The target is a GatB/YqeY domain-containing protein from the Bacteroidota/Chlorobiota group.

Target sequence: MSLKDKINIDLNNAIKAKDSVRIDTLRSIRAEILKMDKSGMNREMTQDEEIQLLNKQAKMRKEAMEMFLQGGRQELVDREKLQLDVINEYLPKQMSENEAKAVVDNIIINAGEVTQKDFGKIMGEVMKQLKGKIDGKIIQDLVKSKLS

Starting minibinder sequence: MSKAERALEIIEEAMNGRLPPDEAVKELLRVYKSGPGDARLRRALEAIREEVGKLSDSEIISKLIKAVKEAMR

The two are predicted to dock like this:
Amino acid sequence: MSLKDKINIDLNNAIKAKDSVRIDTLRSIRAEILKMDKSGMNREMTQDEEIQLLNKQAKMRKEAMEMFLQGGRQELVDREKLQLDVINEYLPKQMSENEAKAVVDNIIINAGEVTQKDFGKIMGEVMKQLKGKIDGKIIQDLVKSKLS
Amino acid sequence: MSKAERALEIIEEAMNGRLPPDEAVKELLRVYKSGPGDARLRRALEAIREEVGKLSDSEIISKLIKAVKEAMR
């Protein structure tokens, strides 16, 4: 089921439930989907495009939370957090940084005494286990921090 | 209502789809039309206005959030 189809169904349900937070969130996502359709693609969004759209929406809410906090509007901060939680429902579940850290630690322990010169070897082994389960940049940063 | 409070309302409306981004920029420029304290934000808003139609609604709104956030520091 595409993101467009899920959003349309869930928006109808949110309207019936009078859930204003979900209504506003889902309308924002739908508006972005419709603008992509108007761009003339004439095809379904890929999963990567759907994830990118959702991540942009989440980032906007995080930045808005900072702005509202600076303006002393805690009630708007709280509302944006609830909308961010709704957006996160549509994103694929990712391995946590703590889970990734545990995997990296075990690989380093099993490798014995390692130094920064072992970065490529350790990184290769970590990628075998974590590729696709967490952001590769997070993996790289974890390995760098453990070997620094 | 202060300029900052009005700006936050404008951005909240744009984020929730109740105000088109081009209208949000116009309203923000109306709020910050004069004064030395407004000049930096007004220049940022003018730059963002030139990008309307070139960037997505989300990208424009994100730029508005950043500009107002910086002005409130």
């Amino acid at each position: 089921m595409s993101l467009k189809d899920k959003i349309n169904i869930d928006l109808n349900n949110a309207i019936k439930a009078k859930d204003s937070v979900r209504i506003d969130t889902l309308r924002s996502i739908r508006a972005e989907i419709l603008k992509m359709d108007k761009s003339g693609m004439n095809r379904e969004m890929t999963q990567d495009e759907e994830i990118q759209l959702l991540n942009k929406q989440a980032k906007m809410r995080k930045e808005a939370m900072e702005m509202f906090l600076q303006g002393g509007r805690q009630e708007l901060v709280d509302r944006e957090k609830l909308q961010l939680d709704v957006i996160n429902e549509y994103l694929p579940k990712q391995m946590s940084e703590n889970e990734a850290k545990a995997v990296v630690d075990n690989i380093i322990i099993n490798a014995g005494e390692v130094t920064q010169k072992d970065f490529g070897k350790i990184m290769g082994e970590v990628m075998k286990q974590l590729k696709g389960k967490i952001d590769g940049k997070i993996i790289q940063d974890l390995v760098k921090s453990k070997l620094s | 209502m202060s300029k900052a409070e009005r700006a936050l309302e404008i951005i909240e409306e744009a984020m929730n789809g109740r105000l088109p981004p081009d209208e949000a920029v116009k309203e923000l420029l109306r709020v910050y039309k004069s004064g030395p304290g407004d000049a930096r934000l007004r220049r940022a808003l003018e730059a963002i206005r030139e990008e309307v139609g070139k960037l997505s609604d989300s990208e424009i709104i994100s730029k508005l959030i950043k500009a107002v956030k910086e002005a409130m520091r």

Nothing here is measured in a lab: every structure and every effect is a computed prediction.

Is tyrosine in place of the binder's Ser62 a help, a hindrance, or neither for binding the target?

Prediction: Neither, compared with the reference, meaning the best design so far, here the starting one. Ser62, in the binder's fourth helix, only grazes the target's Met60, whereas tyrosine rests against the target's Lys59 and Glu63. There seems to be room for a ring but little reward for it, so serine stays.

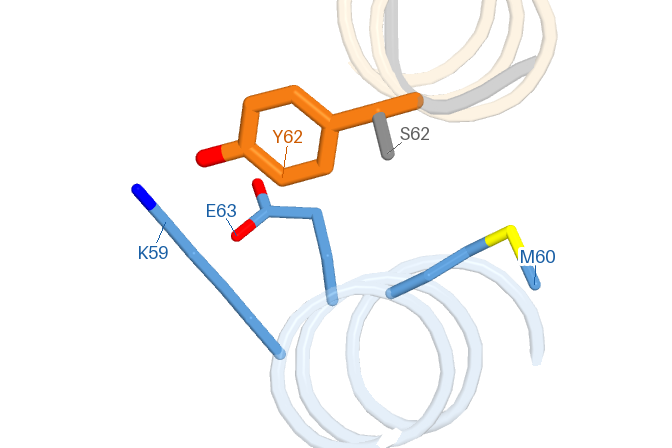
Tyrosine (orange) in place of the binder's Ser62 (gray), with the target's Lys59, Met60 and Glu63 in blue. In every panel, a dashed line is a polar contact in that particular model; only those that persist from model to model count as bonds in the text.

What happens to affinity when proline is introduced in place of the binder's Glu59?

Prediction: Modelled affinity holds steady. Glu59, early in the fourth helix, forms a salt bridge with the target's Lys56. Proline gives that up and just brushes the target's Glu32. The bridge appears dispensable, and a helix often tolerates proline in its first turn. The edit is not kept.

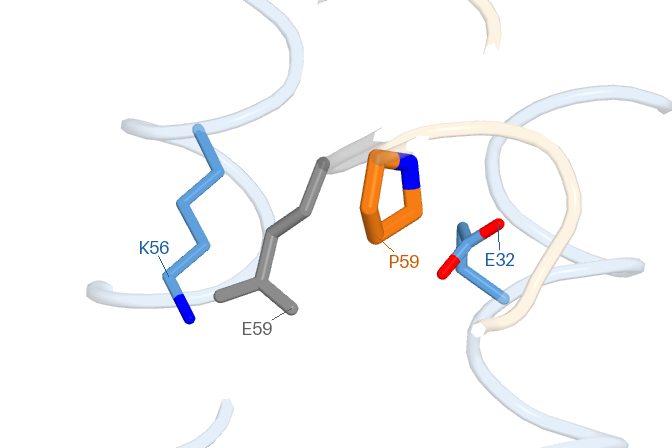
Proline in place of Glu59, with the target's Glu32 and Lys56.

Is the effect of histidine in place of the binder's Glu12 positive, negative, or null?

Prediction: Null. Both side chains reach from the first helix to lie against the target's Phe68 and Leu76, suggesting that this contact needs no negative charge. A salt bridge also appears between the binder's Glu9 and the target's Arg73, without evident benefit. Glu12 stays.

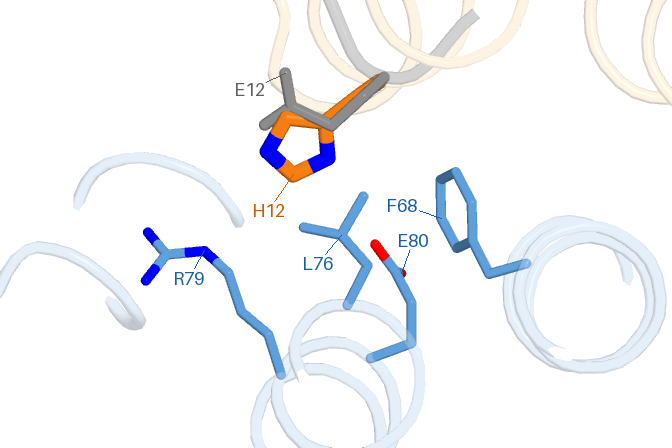
Histidine in place of Glu12, with the target's Phe68, Leu76, Arg79 and Glu80.

Does aspartate in place of the binder's Lys66 raise binding?

Prediction: It doesn't; computed binding is flat. Lys66, on the fourth helix, sits near the target's positive Lys59, while aspartate sits near its negative Glu63. One like-charge pairing replaces another, which may be why nothing is gained. The reference stands.

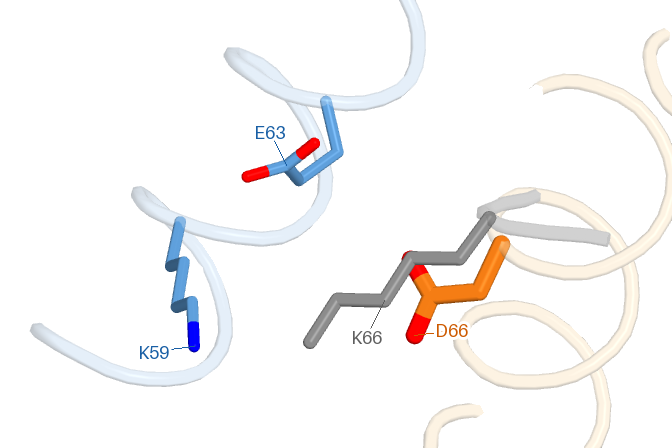
Aspartate in place of Lys66, with the target's Lys59 and Glu63.

What is the expected effect on binding of valine in place of the binder's Leu8?

Prediction: It is expected to have essentially none. Leu8, on the first helix, meets the target's Met67, Phe68 and Gly71, of which the shorter valine reaches only Phe68. A smaller hydrophobic group may suffice, or new contacts may compensate, such as a backbone hydrogen bond between the binder's Met15 and the target's Arg61. Leucine is retained.

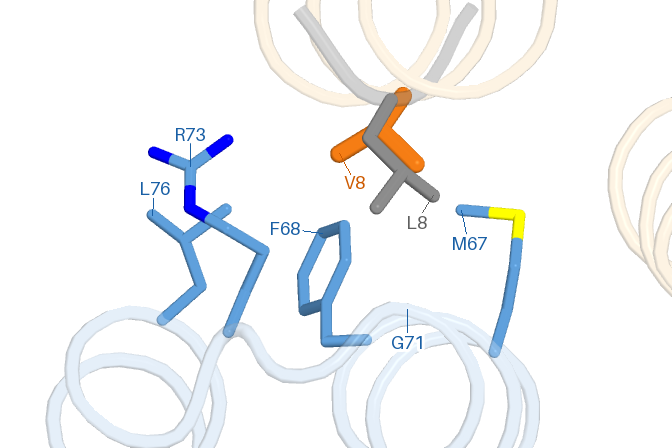
Valine in place of Leu8, with the target's Met67, Phe68, Gly71, Arg73 and Leu76.

Does the variant with alanine in place of the binder's Ser62 bind less or more avidly than the reference?

Prediction: About equally avidly, as modelled. Like serine, alanine makes only glancing contact with the target's Met60, so the hydroxyl seems to contribute little in this reference. Serine remains.

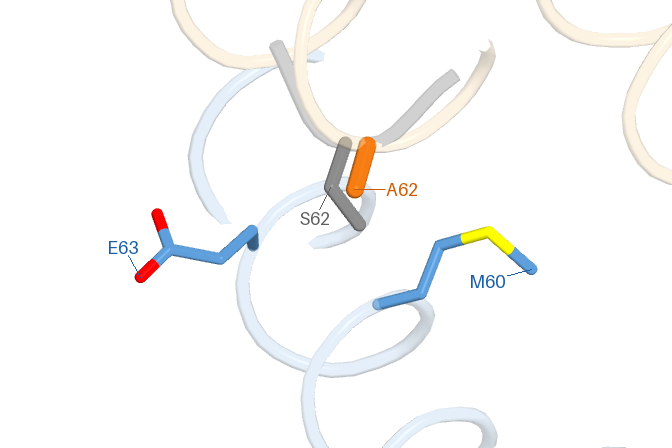
Alanine in place of Ser62, with the target's Met60 and Glu63.

What is your verdict on asparagine in place of the binder's Asp57: a help, a hindrance, or neither?

Prediction: A help. Asp57, at the start of the fourth helix, hardly reaches the target's Glu32 and Lys35. Asparagine settles against Glu32 and makes a backbone hydrogen bond with it. The two side chains are similar in size, so removing a negative charge beside the glutamate plausibly allows the closer fit.

Elsewhere, the binder's Met15 gains a backbone hydrogen bond with the target's Arg61 and the binder's Ser58 meets the target's Lys56, while the binder's Lys69 loses its packing against the target's Glu66. This variant becomes the reference.

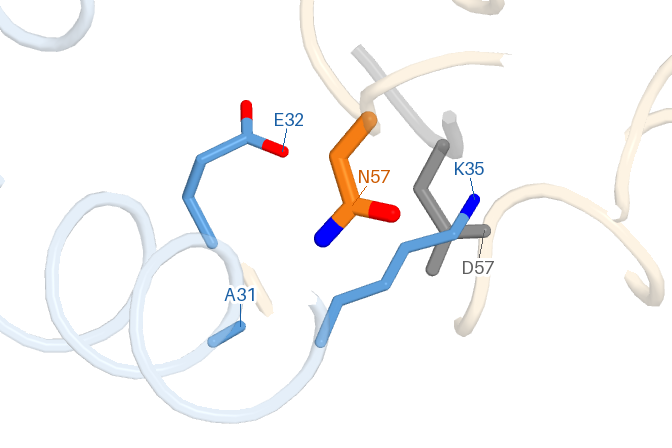
Asparagine in place of Asp57, with the target's Ala31, Glu32 and Lys35.

What happens to affinity with arginine in place of the binder's Lys66?

Prediction: Computed affinity holds steady. In the current reference, Lys66 has no consistent partner. Arginine forms a salt bridge with the target's Glu63 but also approaches the target's Lys59, so attraction and repulsion may cancel. Lysine stays.

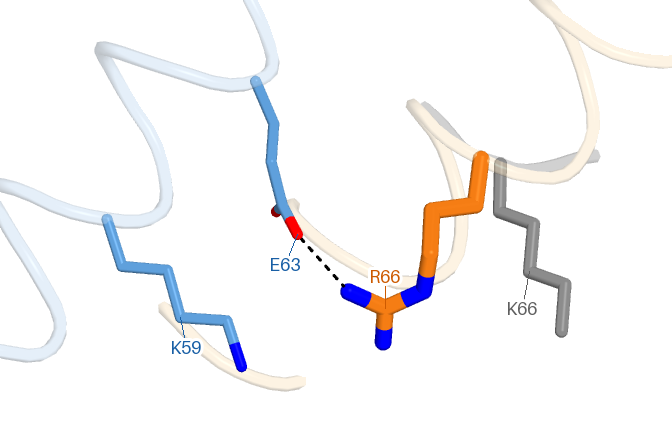
Arginine in place of Lys66, with the target's Lys59 and Glu63.

Is the effect of aspartate in place of the binder's Ser62 positive, negative, or null?

Prediction: Negative, by a wide margin. Ser62 now hydrogen-bonds to the target's Glu63, which aspartate scarcely contacts. The binder's Asn57 also loses its packing against the target's Glu32, as does the binder's Ser58 against the target's Lys56 and Met60.

Tyrosine and alanine are tolerated here, albeit in the earlier reference, so the missing hydroxyl is a less likely cause than the added charge. Repulsion from Glu63 probably unsettles this end of the helix. The edit is dropped.

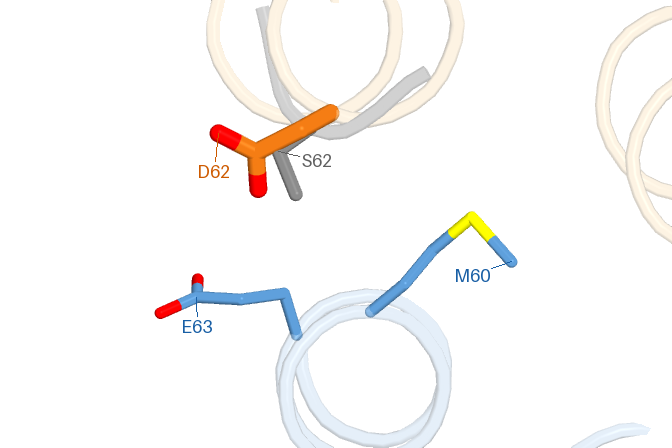
Aspartate in place of Ser62, with the target's Met60 and Glu63.

Does asparagine in place of the binder's Leu8 raise binding?

Prediction: It doesn't; it lowers predicted binding. Leucine lies against the target's Met67 and Phe68, and asparagine keeps only Phe68. The binder's Met15 and Met72 also lose packing against the target's Arg61 and Gln70, respectively. Since valine gives up Met67 without penalty, the likelier problem is a polar amide on a hydrophobic patch. Leu8 stays.

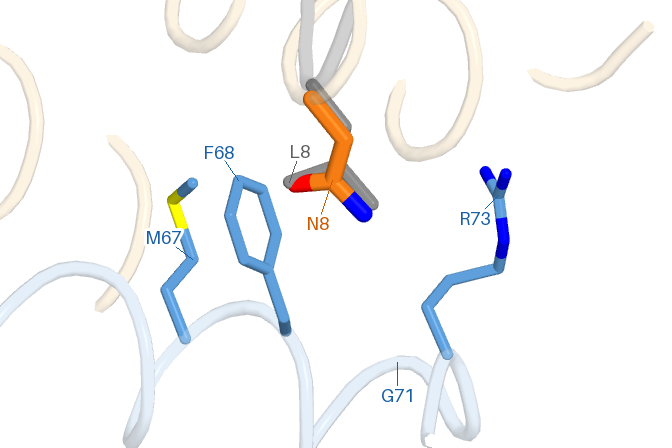
Asparagine in place of Leu8, with the target's Met67, Phe68, Gly71 and Arg73.

What effect would you expect from alanine in place of the binder's Gly17?

Prediction: It is expected to enhance binding. Gly17, in the loop after the first helix, only skims the target's Ser28. Alanine rests against the target's Arg27, and the binder's neighbouring Asn16 gains a hydrogen bond to the target's Arg61. The added methyl group may fill a small gap while making the loop less flexible. This variant, which also carries Asn57, becomes the reference.

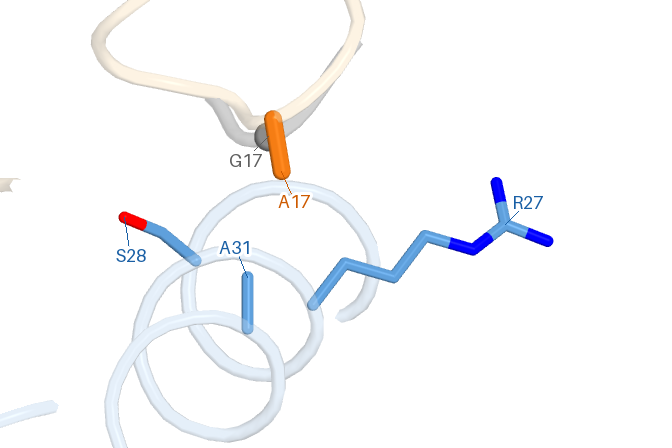
Alanine in place of Gly17, with the target's Arg27, Ser28 and Ala31.

With threonine in place of its Ala17, does the binder hold the target less or more avidly than the reference does?

Prediction: About equally avidly, as computed. Threonine keeps the contact with the target's Arg27 and adds its Ser28. However, the binder's Asn16 loses its hydrogen bond to the target's Arg61, and the binder's Arg18 loses its salt bridge with the target's Asp24. Gains and losses may balance, and Ala17 is kept.

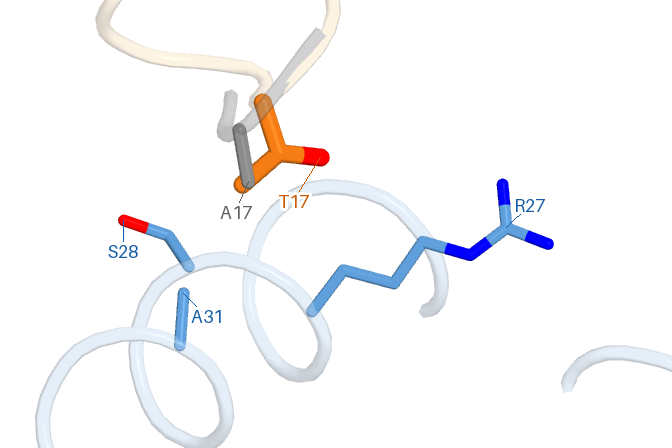
Threonine in place of Ala17, with the target's Arg27, Ser28 and Ala31.

Would tryptophan in place of the binder's Ser56 be a help, a hindrance, or neither?

Prediction: A hindrance. Ser56, in the loop before the fourth helix, lightly touches the target's Glu32, Lys35 and Lys56. Tryptophan spreads across the target's Ser28, Ala31, Glu32, Gln57 and Met60. Meanwhile, the binder's Leu55 loses its backbone hydrogen bond with the target's Lys35, and the binder's Asn57 loses both its backbone hydrogen bond and its packing with Glu32.

The bulky ring seems to make its contacts by displacing more useful ones. Ser56 remains.

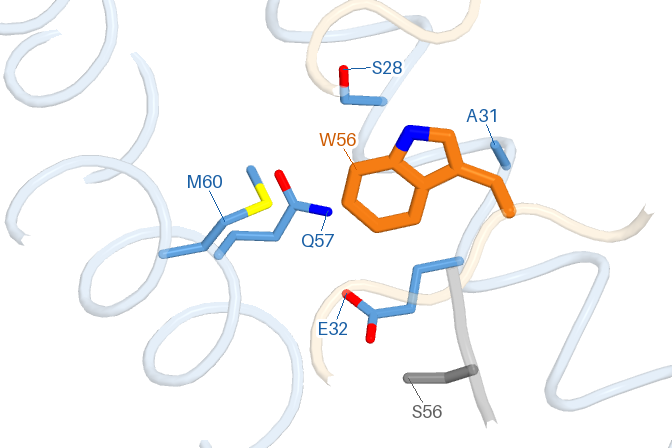
Tryptophan in place of Ser56, with the old binder laid onto the new pose beside the target's Ser28, Ala31, Glu32, Gln57 and Met60.

How does affinity respond to serine in place of the binder's Asn16?

Prediction: Modelled affinity stays level. Asn16, at the end of the first helix, leans on the target's Asp24 and hydrogen-bonds to its Arg61 and Gln83. Serine retains only the Asp24 contact. Those hydrogen bonds therefore seem to add little, which also suggests that the one to Arg61 is not the main benefit of Ala17. The reference is unchanged.

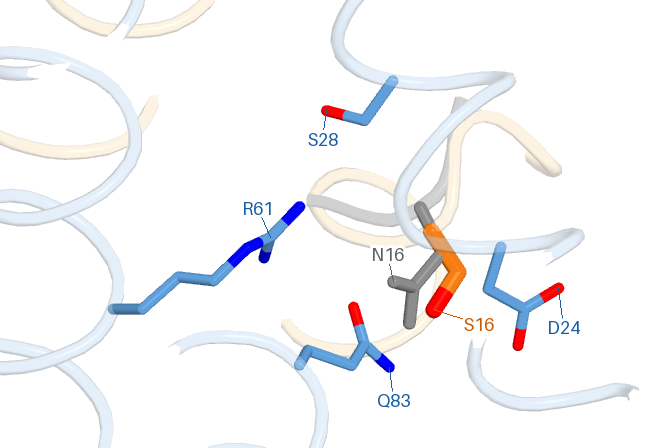
Serine in place of Asn16, with the target's Asp24, Ser28, Arg61 and Gln83.

Is the effect of proline in place of the binder's Ile11 positive, negative, or null?

Prediction: Negative. Both residues touch the target's Met67, and the only loss is the packing of the binder's Met15 against the target's Arg61, so the contacts explain little. Proline lacks the backbone hydrogen that a helix uses for bonding. Position 11 lies well inside the first helix, where proline probably causes more distortion than in a first turn, as at position 59. Isoleucine stays.

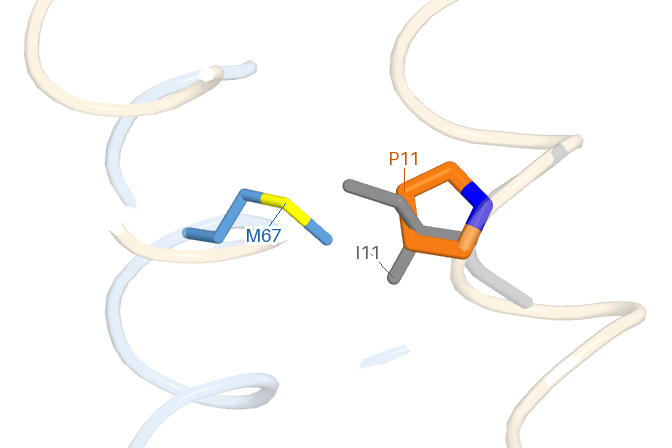
Proline in place of Ile11, with the target's Met67.

Does valine in place of the binder's Ile65 raise binding?

Prediction: It doesn't; predicted binding is flat. From the middle of the fourth helix, both side chains nestle against the target's Glu63, Ala64 and Met67. Valine is a carbon smaller but still branched and hydrophobic, which appears to be enough. The edit is not carried forward.

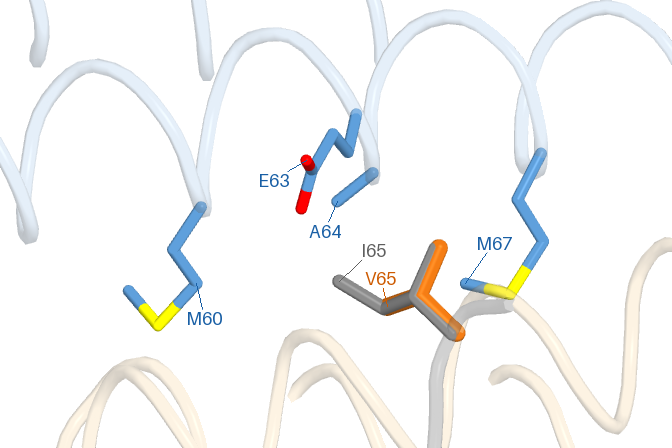
Valine in place of Ile65, with the target's Met60, Glu63, Ala64 and Met67.

The best design overall carries asparagine in place of Asp57 and alanine in place of Gly17. It is predicted to be far better than the starting design, and its interface is modelled with confidence.

Final sequence: MSKAERALEIIEEAMNARLPPDEAVKELLRVYKSGPGDARLRRALEAIREEVGKLSNSEIISKLIKAVKEAMR

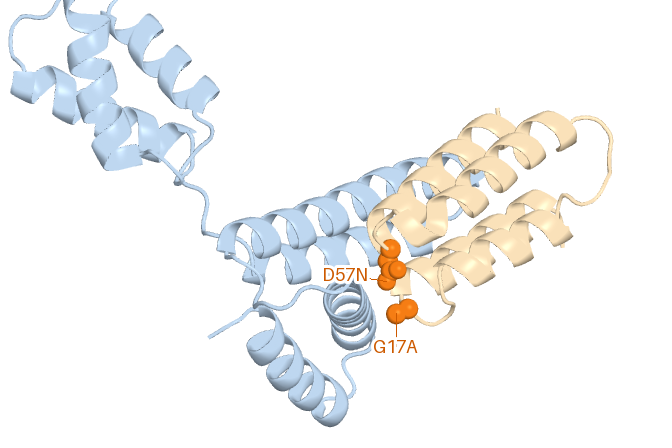
The whole final complex, with the target in pale blue, the binder in pale orange, and the binder's edited Ala17 and Asn57 side chains as orange spheres.

The predictions favor a binder that covers the target's Met60, Ala64, Met67 and Phe68 with hydrophobic side chains. Here these are Leu8, Ile11 and Met15 from the binder's first helix, and Ile61, Ile65 and Val68 from its fourth. Valine is tolerated at position 8 or 65, while the roles of Met15, Ile61 and Val68 are inferred from contacts alone.

Around that patch, the predictions favor compact, uncharged binder residues: alanine or threonine at 17 against the target's Arg27, asparagine at 57 beside the target's Glu32 and Lys35, and serine at 56. The binder's Ser58 and Lys69 add polar contacts that no variant tests directly. The edits tried at binder positions 12, 16, 59 and 66 make little difference, even when they add or remove a salt bridge or hydrogen bond.

Above all, the predictions disfavor aspartate at binder position 62, facing the target's Glu63. They also argue against a polar residue such as asparagine at 8, a proline within the helix at 11, and a residue as bulky as tryptophan at 56, where extra contact comes at the cost of neighbouring backbone hydrogen bonds.